Student: Here are the two sequences.

The target, an Lrp/AsnC family transcriptional regulator from Rhodocyclales: MKHLDDLDLTILELLQRDGRLSKSRLAEALGISEAACWRRVKRLEDEQYILGYQAIVNRAKLDLDVVAFVQVRLANHKGSEPKDFERAVVDEPRIMGAHNITGATDYLLHVVDRSLSSYGSFVSERLRQFPGVRSMNSFLMLRRIKYSRVLTKAMIRGEE

The starting binder, a 74-residue minibinder: SQALPNVIIALSAIAQKAAKGKIPADEVARELKEAGVDSLSKDDKKGLRLLFENEARFDNLSEDAKKAVLDALQ

Structure prediction before any mutation:
Amino acid sequence: MKHLDDLDLTILELLQRDGRLSKSRLAEALGISEAACWRRVKRLEDEQYILGYQAIVNRAKLDLDVVAFVQVRLANHKGSEPKDFERAVVDEPRIMGAHNITGATDYLLHVVDRSLSSYGSFVSERLRQFPGVRSMNSFLMLRRIKYSRVLTKAMIRGEE
Amino acid sequence: SQALPNVIIALSAIAQKAAKGKIPADEVARELKEAGVDSLSKDDKKGLRLLFENEARFDNLSEDAKKAVLDALQ
């Protein structure tokens, strides 16, 4: 595996916090030239350490008021049902995330919807009808305390 | 304004109690009323009713207790 130096890790941390940070501001923060900074950023992109840049959108201002975490258990773990279920999940835009997990439940879904009534209909008319669903439980988010996607330098180096 | 979160919490507590033993239908009705179920909008009641009917965590409720939930969410 190619190593990343301290400047590379600092670039990753800064850009994860502000992806619109200009090259001049980033270079200034690192104490290097703009040309050197640009070469490092391009290499991080080309080597897929940086997969892309996305806007963070305020869900609540767009009246997407429901966030649910859904436990799903399939009736049968053999044959085509797990693949058919996963395909239905991938094709459903209201499912923001889906994880095959250990324990008593097979999948944990992250769902966003406009209202509780819309979400209830979505459960009964779509999710419950996905291939192989034996049981499901929704856990409605009451308040979001923390949601961070930042991978810090300390985490990467294994430091406390 | 707090009724919806309080009713959601009450339903979760009802499911937890039913998983540990029986919960009487009159206790279910009282808990939901105390949480403010009567002040919920028609749409919120519909959403909760649809979730209640489709989620396994309520399977342990007696038929009378299930009826109490559905009656409260009419």

Where do they meet?

Tutor: Every structure and binding effect here is a computer prediction, not a laboratory measurement. The site comprises a target helix from Leu116 to Arg128, a strand from Ser135 to Leu140, and Leu142 in a loop. Residues numbered above 100 are the target's; the rest are the binder's.

In binder helix 1, Leu4 meets Leu116, Ile8 meets Leu140 and Leu142, and Ile9 meets Leu142. Helix 3 lays Leu48, Leu50, Leu51 and Asn54 against the target helix, and the loop of Glu55, Ala56 and Arg57 hydrogen-bonds to the strand. Each step is compared with the current lead, initially this design.

Student: I need a binder at least as good as the current lead. Does Glu55→Arg clear that bar?

Tutor: No, it is predicted to fall far short. Glu55 hydrogen-bonds to the backbone and side chain of Ser138, whereas the arginine variant cannot be placed reliably. A long, positive hydrogen-bond donor probably cannot substitute for an acceptor here.

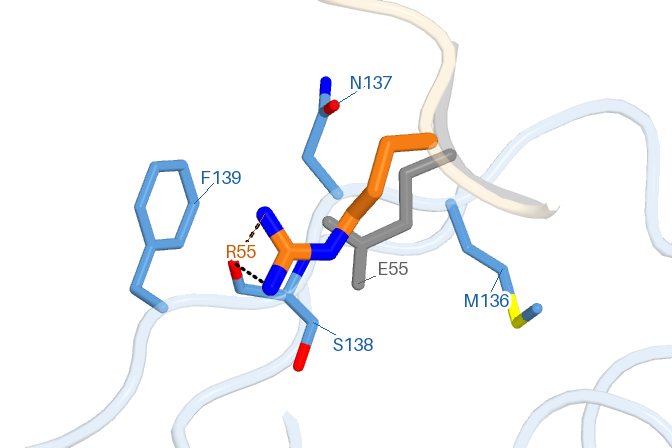
Glu55→Arg near target Asn137 and Ser138, with the old side chain gray, the new one orange and target residues blue. Each close-up shows one of several predicted models, with close polar atoms joined by dashes; some don't hold up in repeat predictions, and the text doesn't count them.

Student: Can Pro5→Lys out-bind the current lead?

Tutor: No, the prediction is a tie. Pro5, in helix 1, only grazes Leu142. Lysine rests against it, and Leu50 gains Ser121, but these additions apparently matter little. Proline stays.

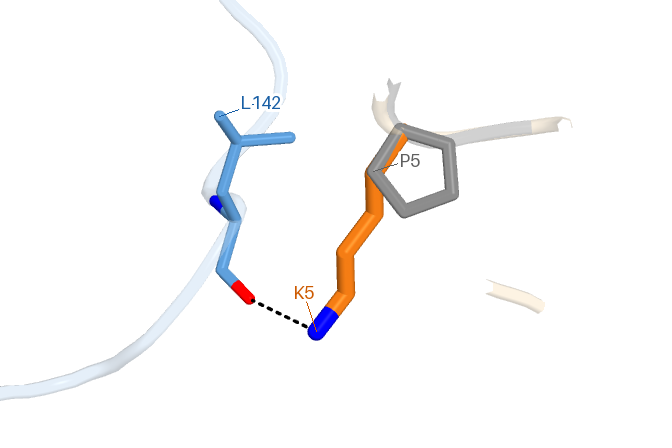
Pro5→Lys beside target Leu142.

Student: How do Leu50→Met and Leu51→Phe together change affinity?

Tutor: They probably lower it sharply. Leu50 lies on Gly120, and Leu51 nestles among Tyr119, Gly120, Val123 and Leu140. The variant has no dependable modelled position. An aromatic ring may crowd this patch, though either replacement could be responsible.

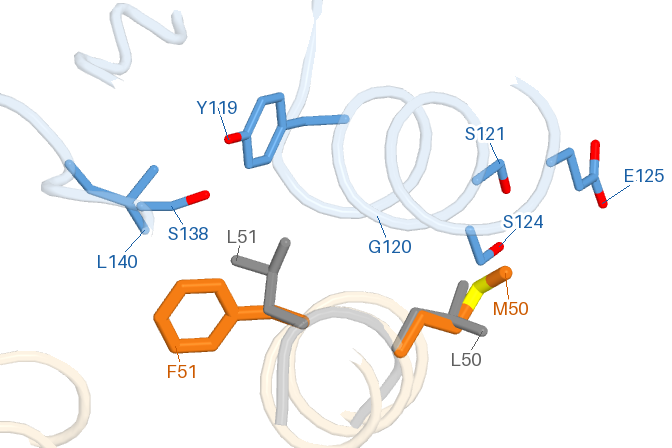
Leu50→Met and Leu51→Phe near target Tyr119, Gly120 and Leu140.

Student: True or false: Glu55→Asp makes the binder weaker.

Tutor: False, it is predicted to become stronger. Aspartate gives up the hydrogen bond to the Ser138 side chain but keeps the one to its backbone and still touches Asn137, while Arg57 gains Phe139. The shorter acid may let the loop settle better along the strand. This becomes the current lead.

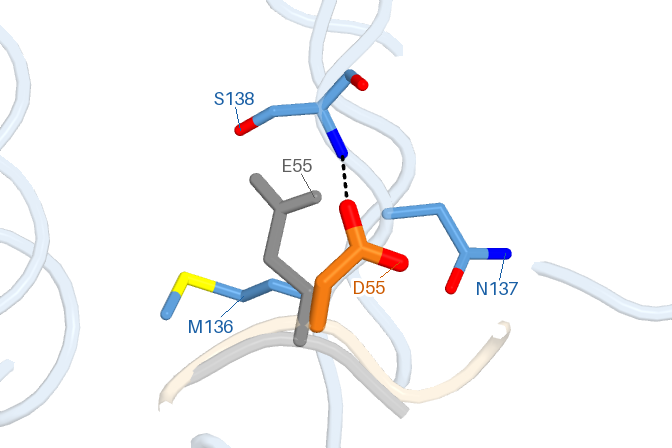
Glu55→Asp beside target Met136, Asn137 and Ser138.

Student: Is Ala13→Thr expected to keep, gain or lose binding?

Tutor: It is likely to keep it. Neither side chain at this helix 1 position touches the target consistently, and a new contact between Leu50 and Ser121 brings no evident benefit. Alanine stays.

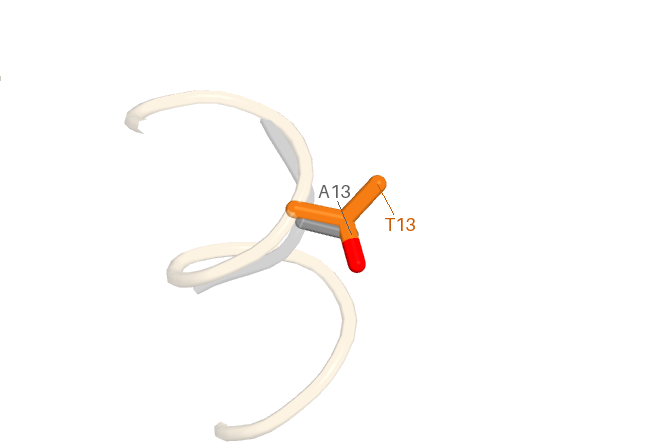
Ala13→Thr, with no target residue close enough to draw.

Student: Would Asp55→Phe with Arg57→Gln be worth keeping?

Tutor: No, predicted binding declines steeply. Phenylalanine spreads across Val123, Met136, Asn137 and Ser138 but cannot make aspartate's hydrogen bond. Glutamine preserves arginine's hydrogen bonds but loses Phe139. Either loss might outweigh the added nonpolar surface.

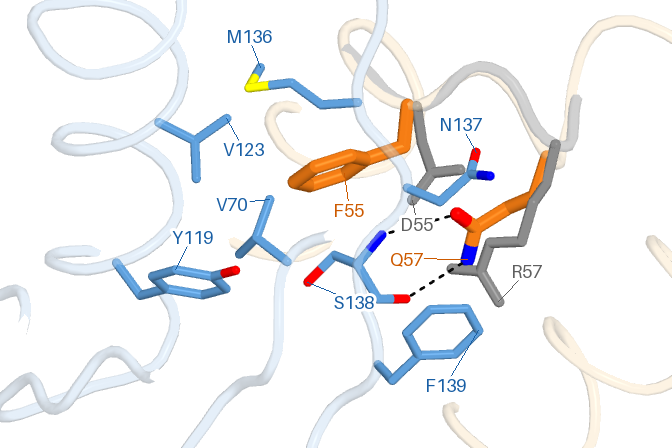
Asp55→Phe and Arg57→Gln near target Val123 and Met136 through Phe139.

Student: Does Leu51→Lys with Asp55→Asn at least match the current lead?

Tutor: No, it is expected to be far weaker, and how it would sit is uncertain. Lysine brings a charge to leucine's nonpolar patch, while asparagine removes the charge beside Ser138. Both are plausible costs.

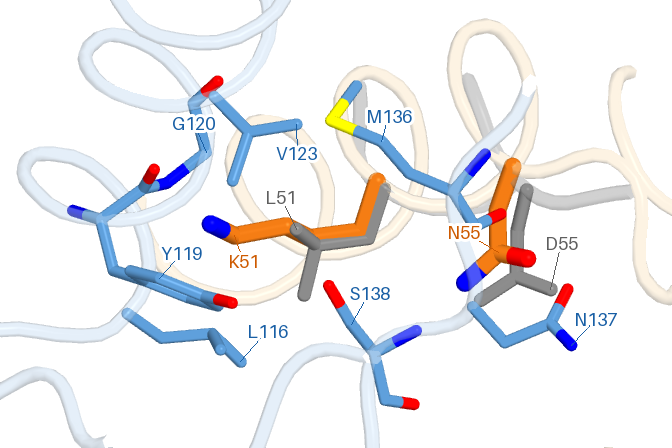
Leu51→Lys and Asp55→Asn, laid onto the earlier design's pose, near target Tyr119, Val123 and Ser138.

Student: Can Asn54→His with Arg57→Gln out-bind the current lead?

Tutor: No, it falls well behind in the prediction. Histidine touches Ser124 as asparagine does, and glutamine retains arginine's contacts from Asn137 to Phe139. The contacts don't explain the drop.

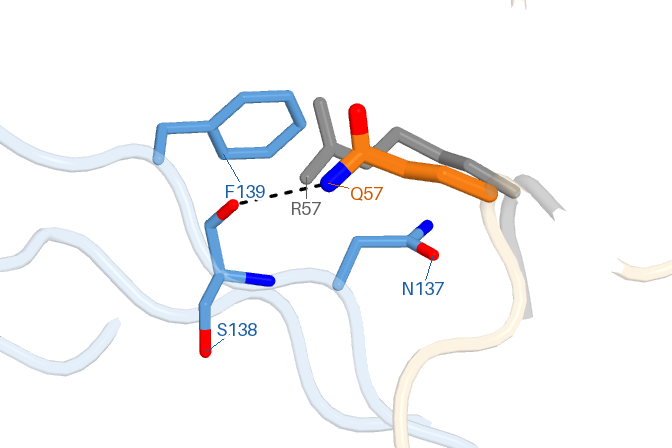
Arg57→Gln beside target Asn137, Ser138 and Phe139.

Student: What do Asn54→Tyr and Asp55→Tyr do to affinity?

Tutor: They probably reduce it greatly, and no trustworthy arrangement emerges. Small polar residues touching Ser124 and bonding to Ser138 give way to bulky rings, which may not fit where helix 3 turns into the loop.

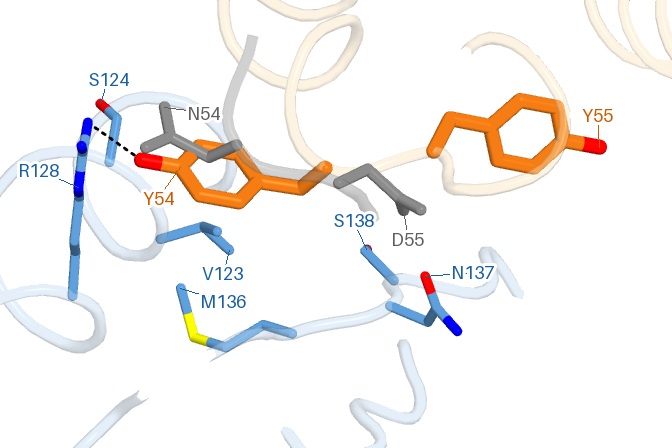
Asn54→Tyr and Asp55→Tyr near target Ser124, Arg128 and Ser138.

Student: True or false: Asn54→Tyr with Asp55→Ala weakens binding.

Tutor: True, the predicted loss is large, again without a reliable placement. Alanine is small, so bulk at 55 cannot explain this one. The missing hydrogen bond to Ser138 or the tyrosine at 54 could.

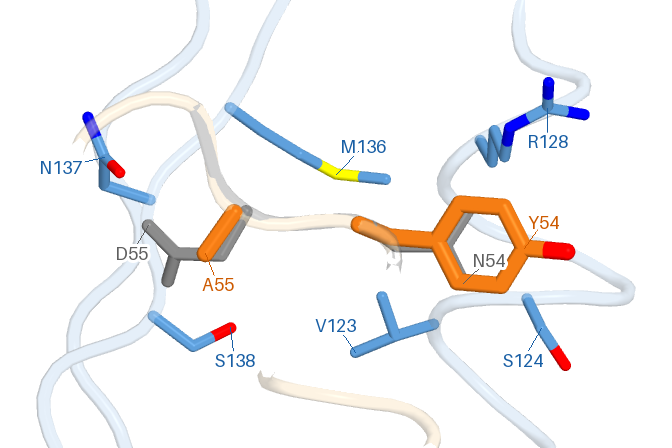
Asn54→Tyr and Asp55→Ala near target Ser124, Asn137 and Ser138.

Student: Should I expect Ile8→Asp with Leu48→Phe to keep, gain or lose binding?

Tutor: It is likely to lose binding. Aspartate keeps isoleucine's contact with Leu140 but not Leu142, and Leu51 also loses Leu140. Phenylalanine still meets Leu116. An acid among leucines seems a poor match, though its effect is not isolated.

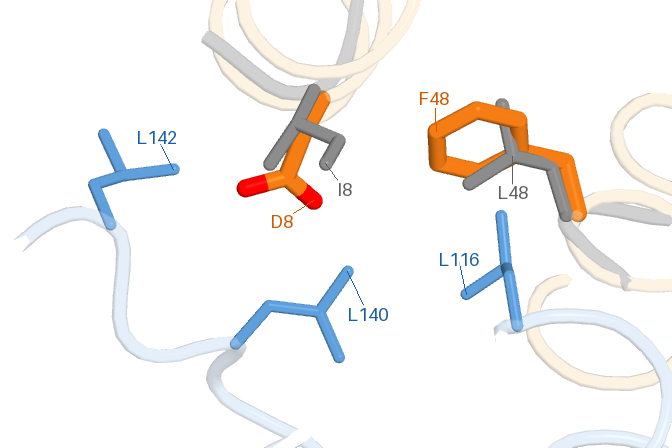
Ile8→Asp and Leu48→Phe near target Leu116, Leu140 and Leu142.

Student: If Leu50→Ile were adopted, would it be worth keeping?

Tutor: No, modelled binding falls sharply. Both residues lie on Gly120, so the contacts offer no explanation. Glycine leaves a flat spot on a helix, and isoleucine's branch near the backbone may fit it less well.

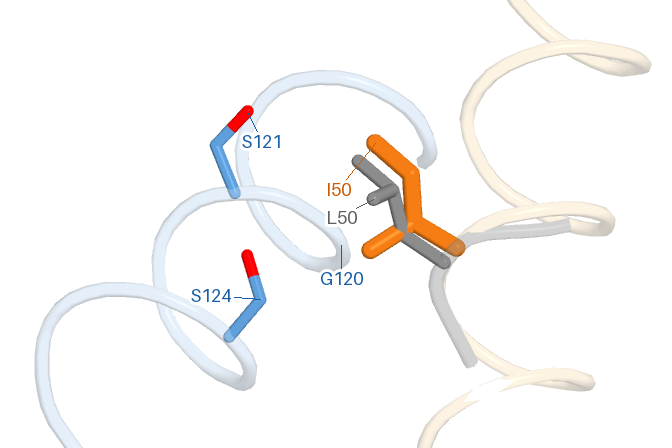
Leu50→Ile near target Gly120, Ser121 and Ser124.

Student: Is Ile8→Phe with Leu51→Glu at least as good as the current lead?

Tutor: No, it is predicted to be much worse, with no clear docking position. Both original residues touch Leu140. Added bulk at 8 or a buried charge at 51 could disrupt that nonpolar cluster.

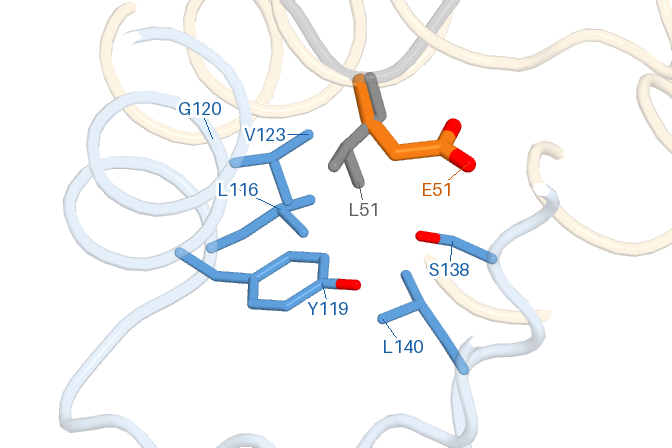
Leu51→Glu near target Tyr119, Val123 and Leu140.

Student: Can Pro5→Tyr with Asn54→Glu beat the current lead?

Tutor: No, it is expected to fall short. Tyrosine makes fuller contact with Leu142 than proline. Glutamate keeps Ser124, adds Val123 and forms a salt bridge with Arg128. These gains leave the decline unexplained, although exposed salt bridges often contribute little.

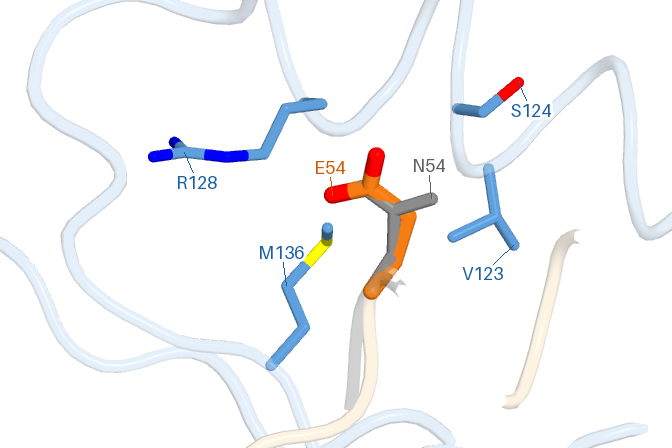
Asn54→Glu near target Val123, Ser124 and Arg128.

Student: How does Leu51→Phe with Asp55→Asn change affinity?

Tutor: It probably lowers it greatly. Phenylalanine leaves Tyr119, Gly120 and Val123, touching Ser138 and Leu140 instead. Asparagine keeps the hydrogen bond to the Ser138 backbone. Lost contact with the target helix may be the cost, but so may the missing charge.

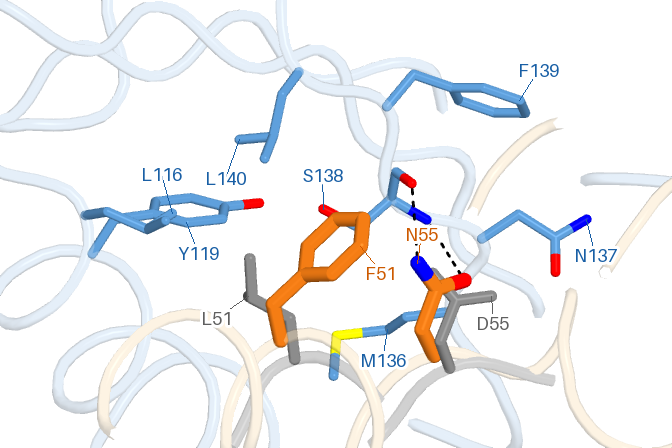
Leu51→Phe and Asp55→Asn near target Tyr119, Ser138 and Leu140.

Student: True or false: Gly47→Tyr with Asp55→Thr gives a weaker binder.

Tutor: True, much weaker by prediction, and its position is unresolved. Gly47, in helix 3, skims Leu116, Ser117 and Gly120, perhaps leaving no room for a ring. Threonine also removes the carboxylate that bonds to Ser138.

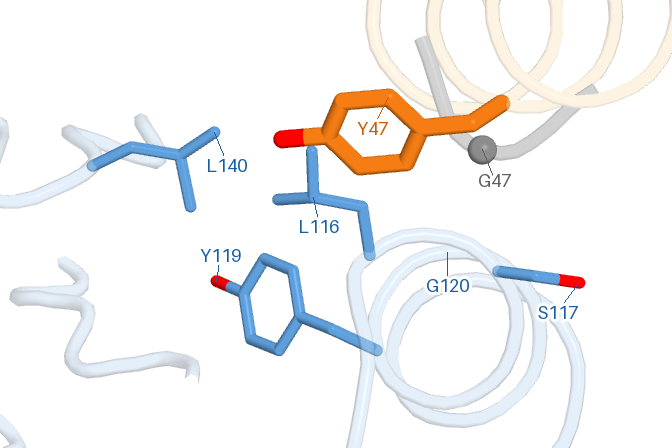
Gly47→Tyr near target Leu116, Ser117 and Gly120.

Student: Is Leu50→Glu likely to keep, gain or lose binding?

Tutor: It is expected to lose a great deal. Glutamate stays on Gly120 and adds hydrogen bonds to Ser124 and the Ser121 backbone. These may not repay stripping water from a charge. Together with the isoleucine result, this suggests that both leucine's shape and its nonpolar character matter.

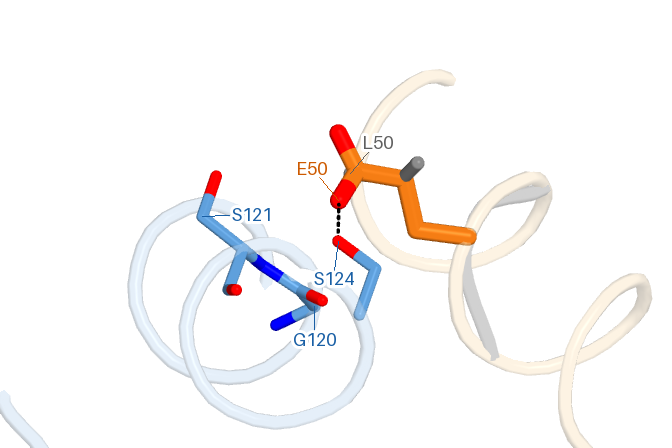
Leu50→Glu near target Gly120, Ser121 and Ser124.

Student: Would Pro5→Ala with Leu51→Val be worth adopting?

Tutor: Yes, predicted binding improves. Alanine, like proline, only brushes Leu142. Valine keeps Tyr119 but gives up Gly120, Val123 and Leu140, while Asn54 now touches Val123. A smaller side chain might let the helices settle together, or alanine might suit helix 1 better; neither can take sole credit. Both enter the current lead.

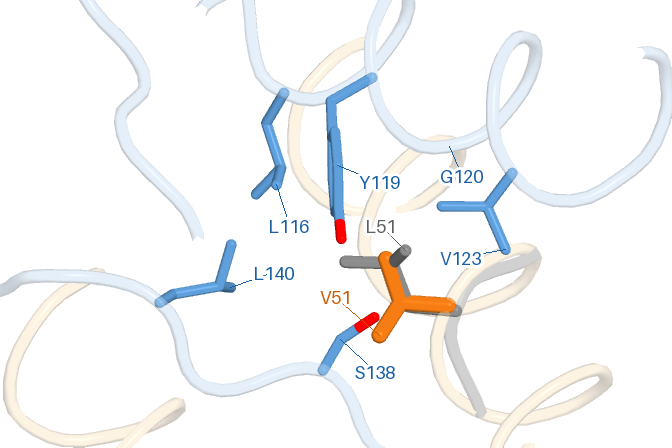
Leu51→Val near target Tyr119, Gly120, Val123 and Leu140.

Student: Does Asn54→Met with Ala56→Gly match or surpass the current lead?

Tutor: No, it is predicted to fall short. Methionine keeps Val123 and Ser124 and reaches Arg128. Glycine preserves alanine's backbone hydrogen bonds to Met136 and Asn137. The contacts show no loss, though glycine could make the loop costlier to hold in place.

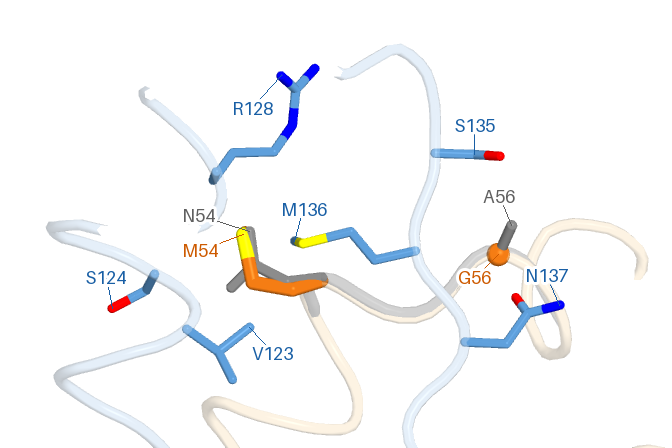
Asn54→Met and Ala56→Gly near target Val123, Arg128, Met136 and Asn137.

Student: Which design is best overall?

Tutor: The one carrying Pro5→Ala, Leu51→Val and Glu55→Asp. It is predicted to bind far better than the start, with a confidently modelled interface.

Its sequence: SQALANVIIALSAIAQKAAKGKIPADEVARELKEAGVDSLSKDDKKGLRLVFENDARFDNLSEDAKKAVLDALQ

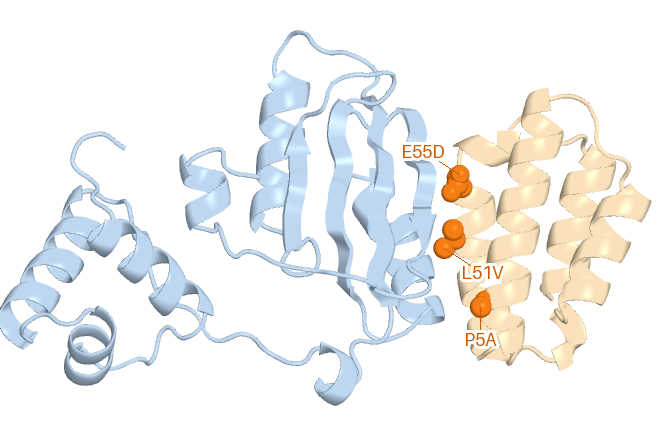
The final complex, with the target pale blue, the binder pale orange and side chains that differ from the start as orange spheres.

Student: What does this target want from a binder?

Tutor: The predictions favor aliphatic side chains against its nonpolar surface: Leu4 and Leu48 on Leu116, Ile8 on Leu140 and Leu142, Ile9 on Leu142, leucine specifically at 50 over Gly120, and a compact residue such as Val51 against Tyr119. Along the strand, they favor a short acid at 55 bonding to the Ser138 backbone, with Ala56 and Arg57 supplying hydrogen bonds from Met136 to Ser138. Asn54 suits Val123 and Ser124, while positions 5 and 13 appear more tolerant.

They argue against arginine at 55 and isoleucine or glutamate at 50. Less certainly, since these come in paired replacements, they disfavor rings at 47, 51, 54 or 55, charges at 8 or 51, and glutamine at 57. Extra contacts alone are a poor guide here; side-chain size and chemistry appear to matter more.